# Reviewing a minibinder interface on ribosomal protein eS24

The target is small ribosomal subunit protein eS24 from Thermofilaceae: MSQSTLKIISERVNRMVPRREIIVEIEHWGGGTPTRQQIVETVRNILNLPSSDVVVVRKILTSYGACVTRAYIHVYDSESRARAFEPKYILKRNGLVQEQQQQG

The starting binder has 73 residues: GDLEEIFKRYAKSPKERKLGAKIMSLYERLKKNKEDDDAFDELIDAMYDFAQGLGPYNEEIYKAFRKVIIELN

The target site combines arginine-rich strands (R12, N14, E21, R58), a loop carrying R15 and M16, and a helix ending in A84 and F85, followed by P87. The binder faces it mainly with helices 3 and 4, setting hydrophobic residues against M16 and F85 and aspartates against the arginines.

All structures and binding outcomes here are computed, not measured. Each round makes replacements in the template, the best design so far, and is compared with it.

## 1. Positions 37 and 47

Helix 3 receives D to N at position 37 and M to F at position 47. D37 rests on target P87, while M47 only grazes target M16.

The pair is predicted to be damaging and is dropped. The variant has no reliable placement on the target, so the cause is unclear.

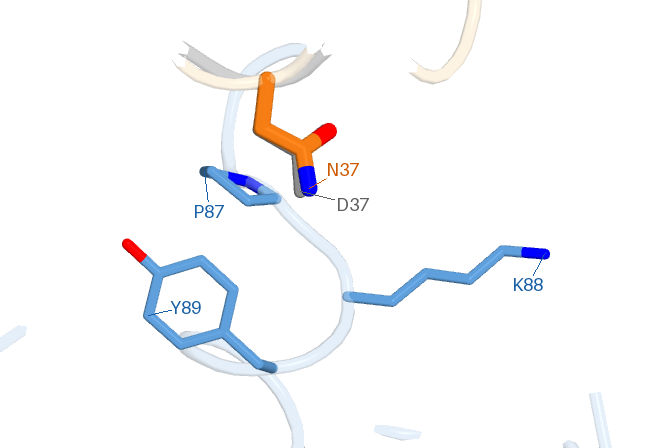
D to N at position 37, overlaid on the template's pose near P87, K88 and Y89, with the old side chain gray, the new one orange and target residues blue. Here and below, any dashes link polar atoms that lie close in one sampled model; the description keeps to bonds found in a majority of the models.

## 2. Positions 40, 41 and 45

The replacements are F to L at position 40, D to T at 41 and D to E at 45. F40 lies against target F85. D41 and D45 form salt bridges with target R58 and R12 respectively, though D45 also nears the like-charged target E21.

The calculation disfavors this set, and the template stays. The docking is uncertain, but threonine cannot form a salt bridge, which may contribute.

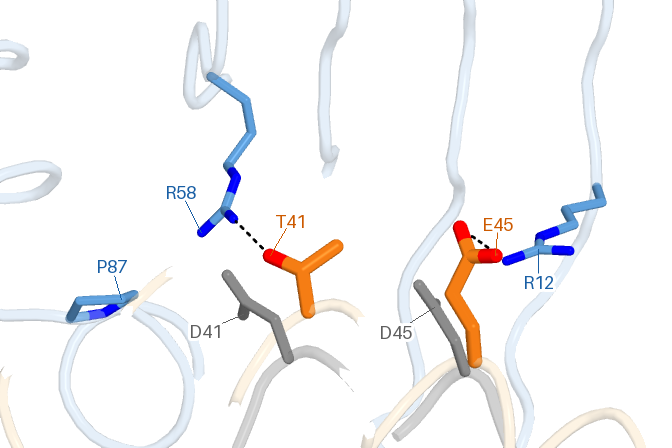
D to E at position 45 and D to T at 41, with target R12, R58 and P87.

## 3. Positions 57, 65 and 69

This round makes Y to W at position 57, F to W at 65 and I to L at 69. Loop residue Y57 touches target R15. In helix 4, F65 and I69 meet target M16, and I69 also reaches F85.

The variant underperforms in silico and is discarded. No dependable complex emerges; the larger rings or altered branching may fit poorly.

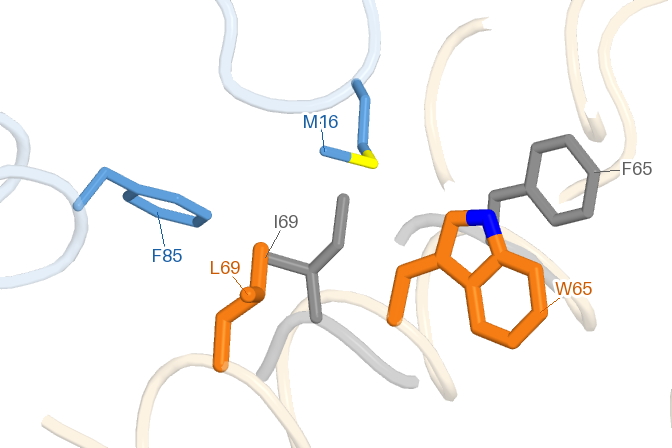
I to L at position 69 and F to W at 65, beside target M16 and F85.

## 4. Positions 40 and 66

F to K at position 40 changes the side chain touching target F85. R to W at position 66 changes one that just brushes target M16.

A weaker binder is expected, so neither is kept. Without a credible pose, the effects of lysine and tryptophan cannot be separated.

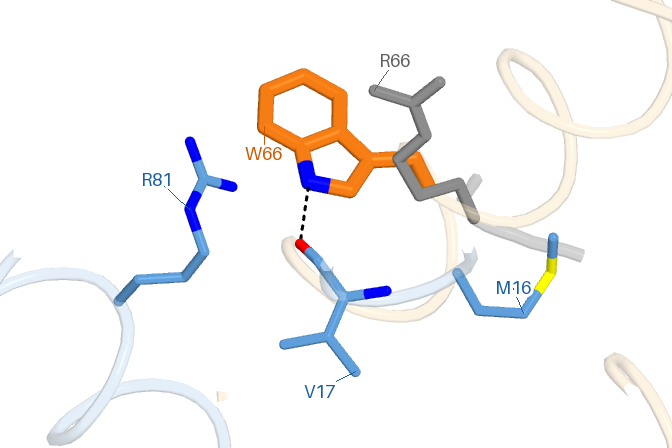
R to W at position 66, near target M16, V17 and R81.

## 5. Positions 37, 48 and 73

The replacements are D to A at position 37, Y to S at 48 and N to Q at 73. The old residues contact target P87, the R12/N14 strand and A84, respectively.

This combination is predicted to be highly advantageous and becomes the template. A37 still meets P87, S48 hydrogen-bonds to R12, and Q73 to the backbone of A84. Binder D49 gains a salt bridge with R12, Q52 bonds to the target backbone at V13 and R15, and Y57 leaves R15. Smaller side chains may let helix 3 settle closer, although no single replacement can take the credit.

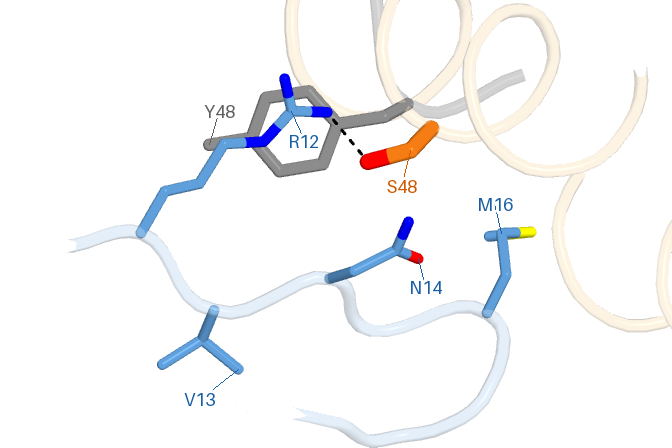
Y to S at position 48, facing target R12, V13, N14 and M16.

## 6. Positions 40, 66 and 69

Here the binder takes F to Y at position 40, R to E at 66 and I to V at 69. F40 and I69 lean on target F85, and R66 now hydrogen-bonds to the backbone of target R15.

Predicted affinity falls sharply, leaving the template unchanged. The binding mode is unresolved, but glutamate cannot donate hydrogen bonds as arginine does, and valine offers less packing surface.

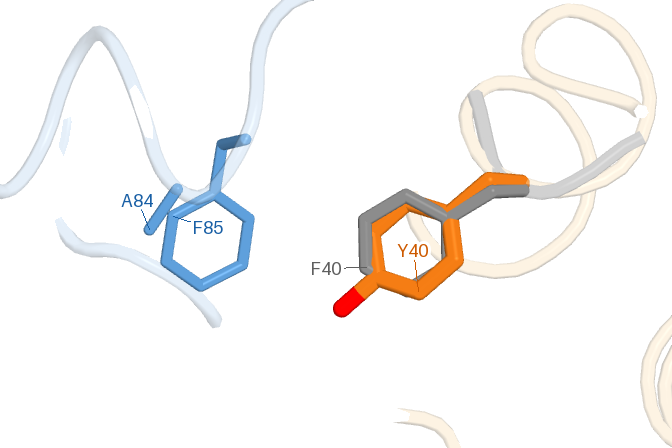
F to Y at position 40, overlaid on the template's pose beside target A84 and F85.

## 7. Positions 40 and 62

Lysines replace aromatics: F to K at position 40 and Y to K at 62. F40 contacts target F85, and Y62 lies on target R15 and M16.

The calculation favors the pair, which enters the template. K40 keeps the F85 contact and adds a hydrogen bond to the A84 backbone, while K62 rests on M16. Binder A37 reaches target Y89, R66 bonds to the M16 backbone, and S48 switches from R12 to N14. Salt bridges from binder D45 to R19 and D49 to R12 disappear.

Lysine plausibly suits position 40 because its hydrocarbon stem can pack while its amine meets a carbonyl at the target helix's end. Its outcome in round 4 may reflect the accompanying W66 or the earlier template.

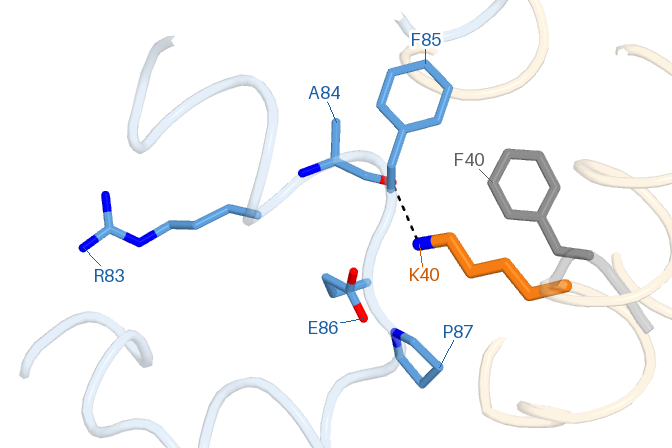
F to K at position 40, alongside target A84, F85 and P87.

## 8. Positions 40 and 62

Next come K to I at position 40 and K to E at 62. K40 engages target A84 and F85, and K62 touches target M16.

The result is expected to be a much weaker binder and is set aside. Its pose is uncertain, but isoleucine has no donor for the A84 backbone.

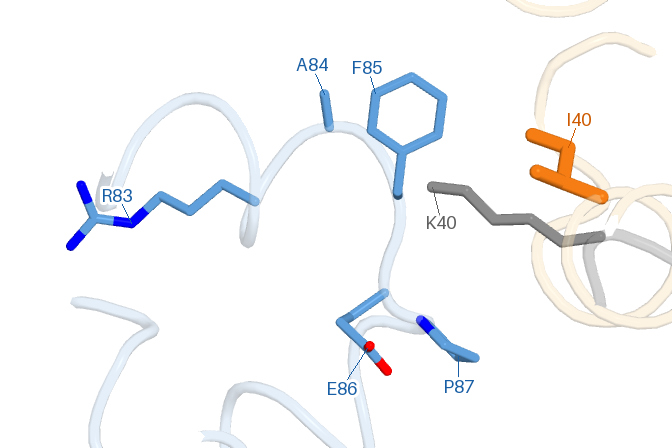
K to I at position 40, alongside target A84, F85 and P87.

## 9. Positions 37, 44 and 69

The replacements are A to I at position 37, I to L at 44 and I to L at 69. A37 sits against target P87 and Y89, I44 spans target M16 and F85, and I69 meets F85.

The set is strongly disfavored by the calculation and dropped. It cannot be placed reliably. Since all these residues remain hydrophobic, shape may be the problem.

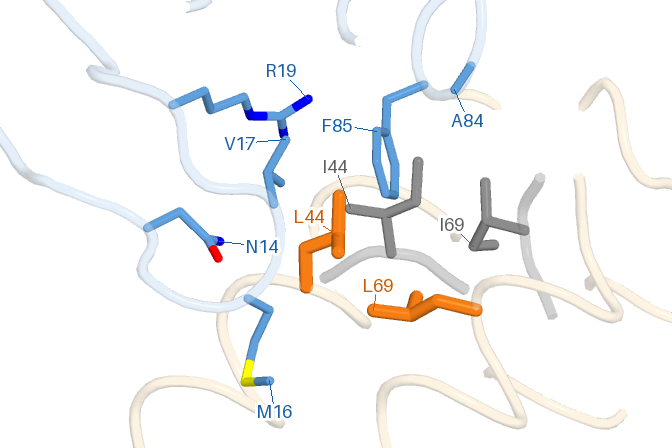
I to L at positions 44 and 69, around target M16 and F85.

## 10. Positions 35, 40 and 70

This round combines E to S at position 35, K to E at 40 and I to E at 70. Loop residue E35 has no persistent partner, K40 bonds to the backbone of target A84, and I70 skims A84.

These replacements are expected to reduce affinity greatly and are not kept. No convincing complex is modelled, but a carboxylate at 40 would be a poor partner for a backbone carbonyl.

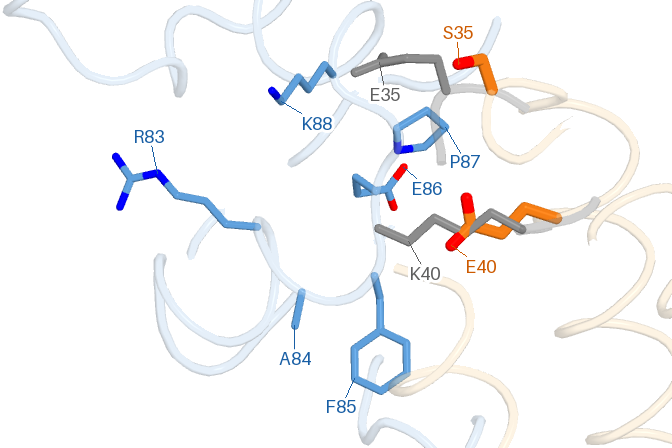
K to E at position 40 and E to S at 35, with target A84, F85, P87 and K88.

## 11. Positions 37 and 41

A to K at position 37 lengthens the residue against target P87 and Y89. D to Q at position 41 neutralizes the partner of target R58.

The pair underperforms badly in silico, so the template stands. With the docking unsettled, crowding at 37 and loss of the salt bridge are both possible causes.

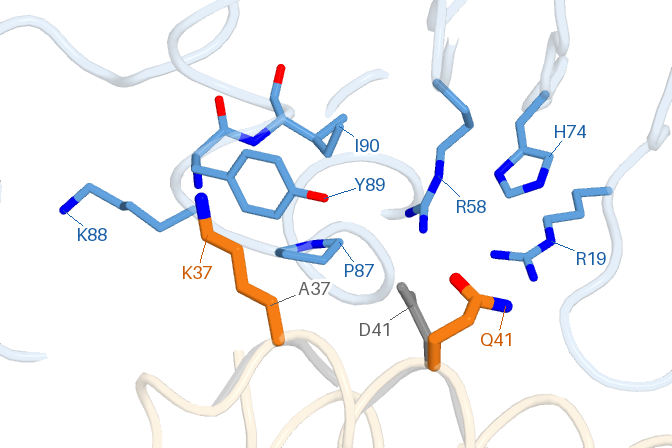
A to K at position 37 and D to Q at 41, overlaid on the template's pose near target R58, P87 and Y89.

## 12. Positions 69 and 73

The binder's C-terminal end takes I to V at position 69 and Q to L at 73. These residues lie against target F85 and A84, respectively.

The calculation strongly disfavors the variant, which is discarded. It lacks a trustworthy pose; valine may reach F85 less well, or leucine may suit the exposed terminus poorly.

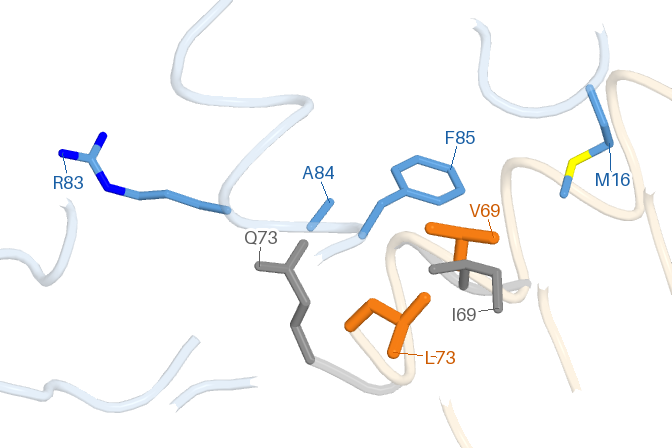
I to V at position 69 and Q to L at 73, overlaid on the template's pose near target A84 and F85.

## 13. Positions 41, 45 and 73

The replacements are D to Y at position 41, D to S at 45 and Q to M at 73. D41 pairs with target R58, D45 sits near the negative target E21, and Q73 touches target A84.

Together they are predicted to be very damaging and are dropped. The new contacts are unknown. Any relief of repulsion at 45 may be outweighed by losing the R58 salt bridge.

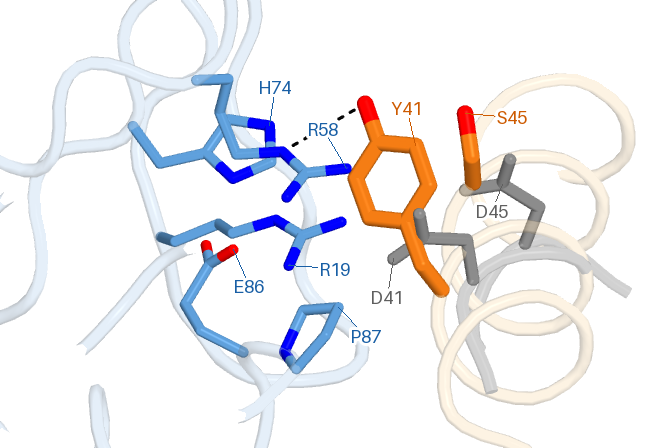
D to Y at position 41 and D to S at 45, with target R19, R58 and H74.

## 14. Positions 48, 66 and 69

This round makes S to F at position 48, R to K at 66 and I to F at 69. S48 bonds to target N14, and I69 contacts target F85. R66 hydrogen-bonds to the backbone of target R15, M16 and V17 and lies against M16, V17 and F85, despite the nearby positive R81.

A far weaker binder is expected, and the template is retained. No firm pose results. Lysine probably cannot reproduce arginine's broad bonding pattern, and the rings may crowd the interface.

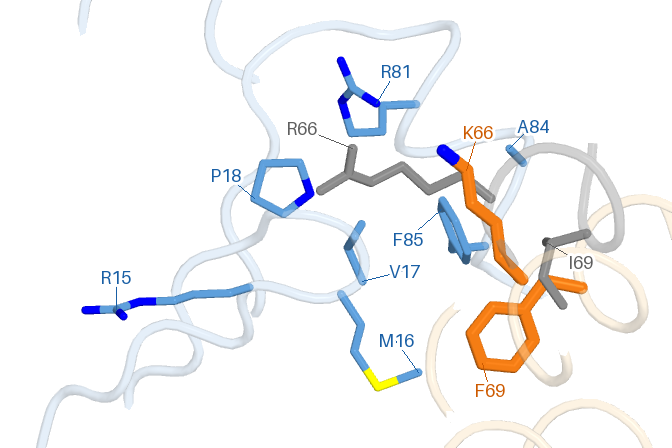
R to K at position 66 and I to F at 69, near target R15, M16, V17 and F85.

## 15. Positions 37 and 69

A to E at position 37 alters the contact with target P87 and Y89. I to A at position 69 shortens the side chain on target F85.

Affinity is expected to drop steeply, so neither carries forward. The placement is doubtful, but burying a charge at 37 or leaving a gap beside F85 could be responsible.

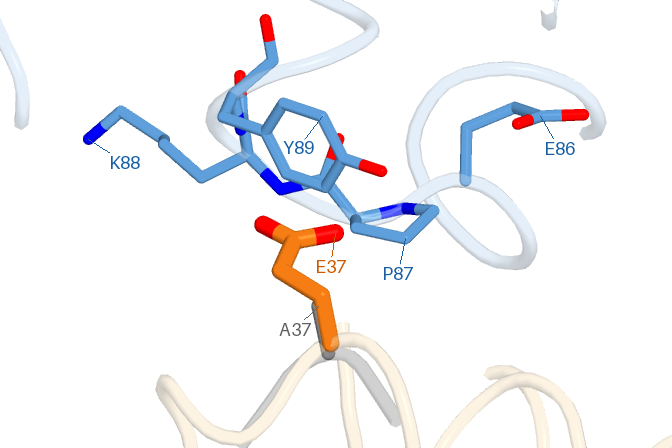
A to E at position 37, overlaid on the template's pose beside target P87, K88 and Y89.

## 16. Positions 40 and 41

The replacements are K to I at position 40 and D to N at 41. K40 contacts target F85 and the A84 backbone, while D41 pairs with target R58.

This variant falls far behind in silico and is not adopted. Its binding mode is undetermined, though it removes both the amine and the carboxylate behind those polar contacts.

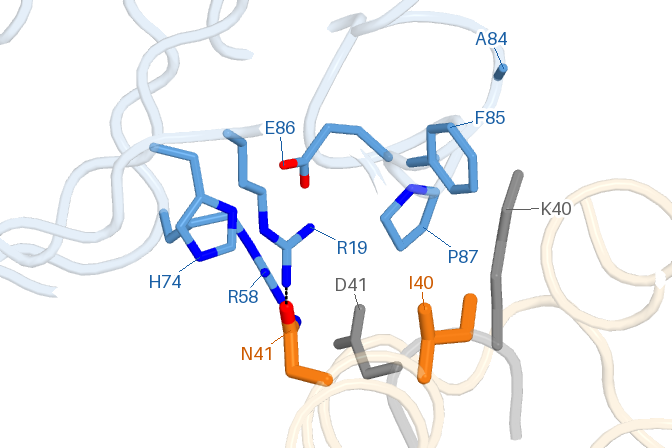
D to N at position 41 and K to I at 40, with target R58, A84 and F85.

## The resulting design

The best design comes from round 7 and carries A37, K40, S48, K62 and Q73. It has a confidently modelled interface and is expected to be a much stronger binder than the start.

Its sequence is: GDLEEIFKRYAKSPKERKLGAKIMSLYERLKKNKEDADAKDELIDAMSDFAQGLGPYNEEIKKAFRKVIIELQ

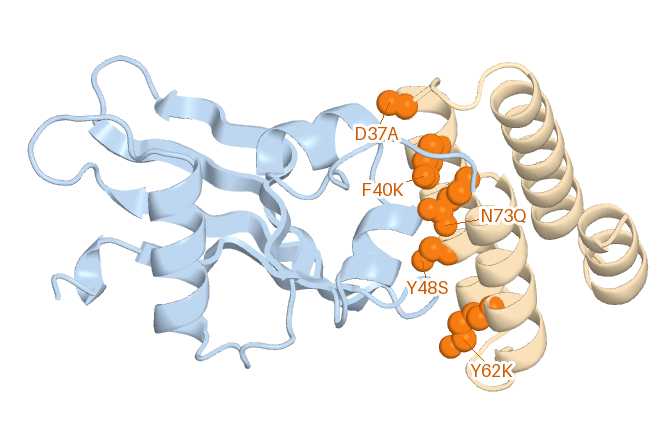
The whole final complex, with the target pale blue, the binder pale orange and side chains that differ from the start as orange spheres.

## What the target wants

The predictions favor close hydrophobic packing around target M16 and F85. Binder I44 spans both, M47, K62 and F65 surround M16, and I69 meets F85. Around that core, they favor long hydrogen-bond donors aimed at target backbone: K40 at A84, and R66 along R15 to V17. An acidic D41 complements target R58. Small side chains suit position 37, against P87 and Y89, and position 48, where serine bonds to N14. Q73 rests on A84.

The calculations argue against enlarging A37 or S48, neutralizing D41, stripping the donor from K40, and replacing R66 or I69, even conservatively. Every round changes several residues, so these preferences are inferences from combinations.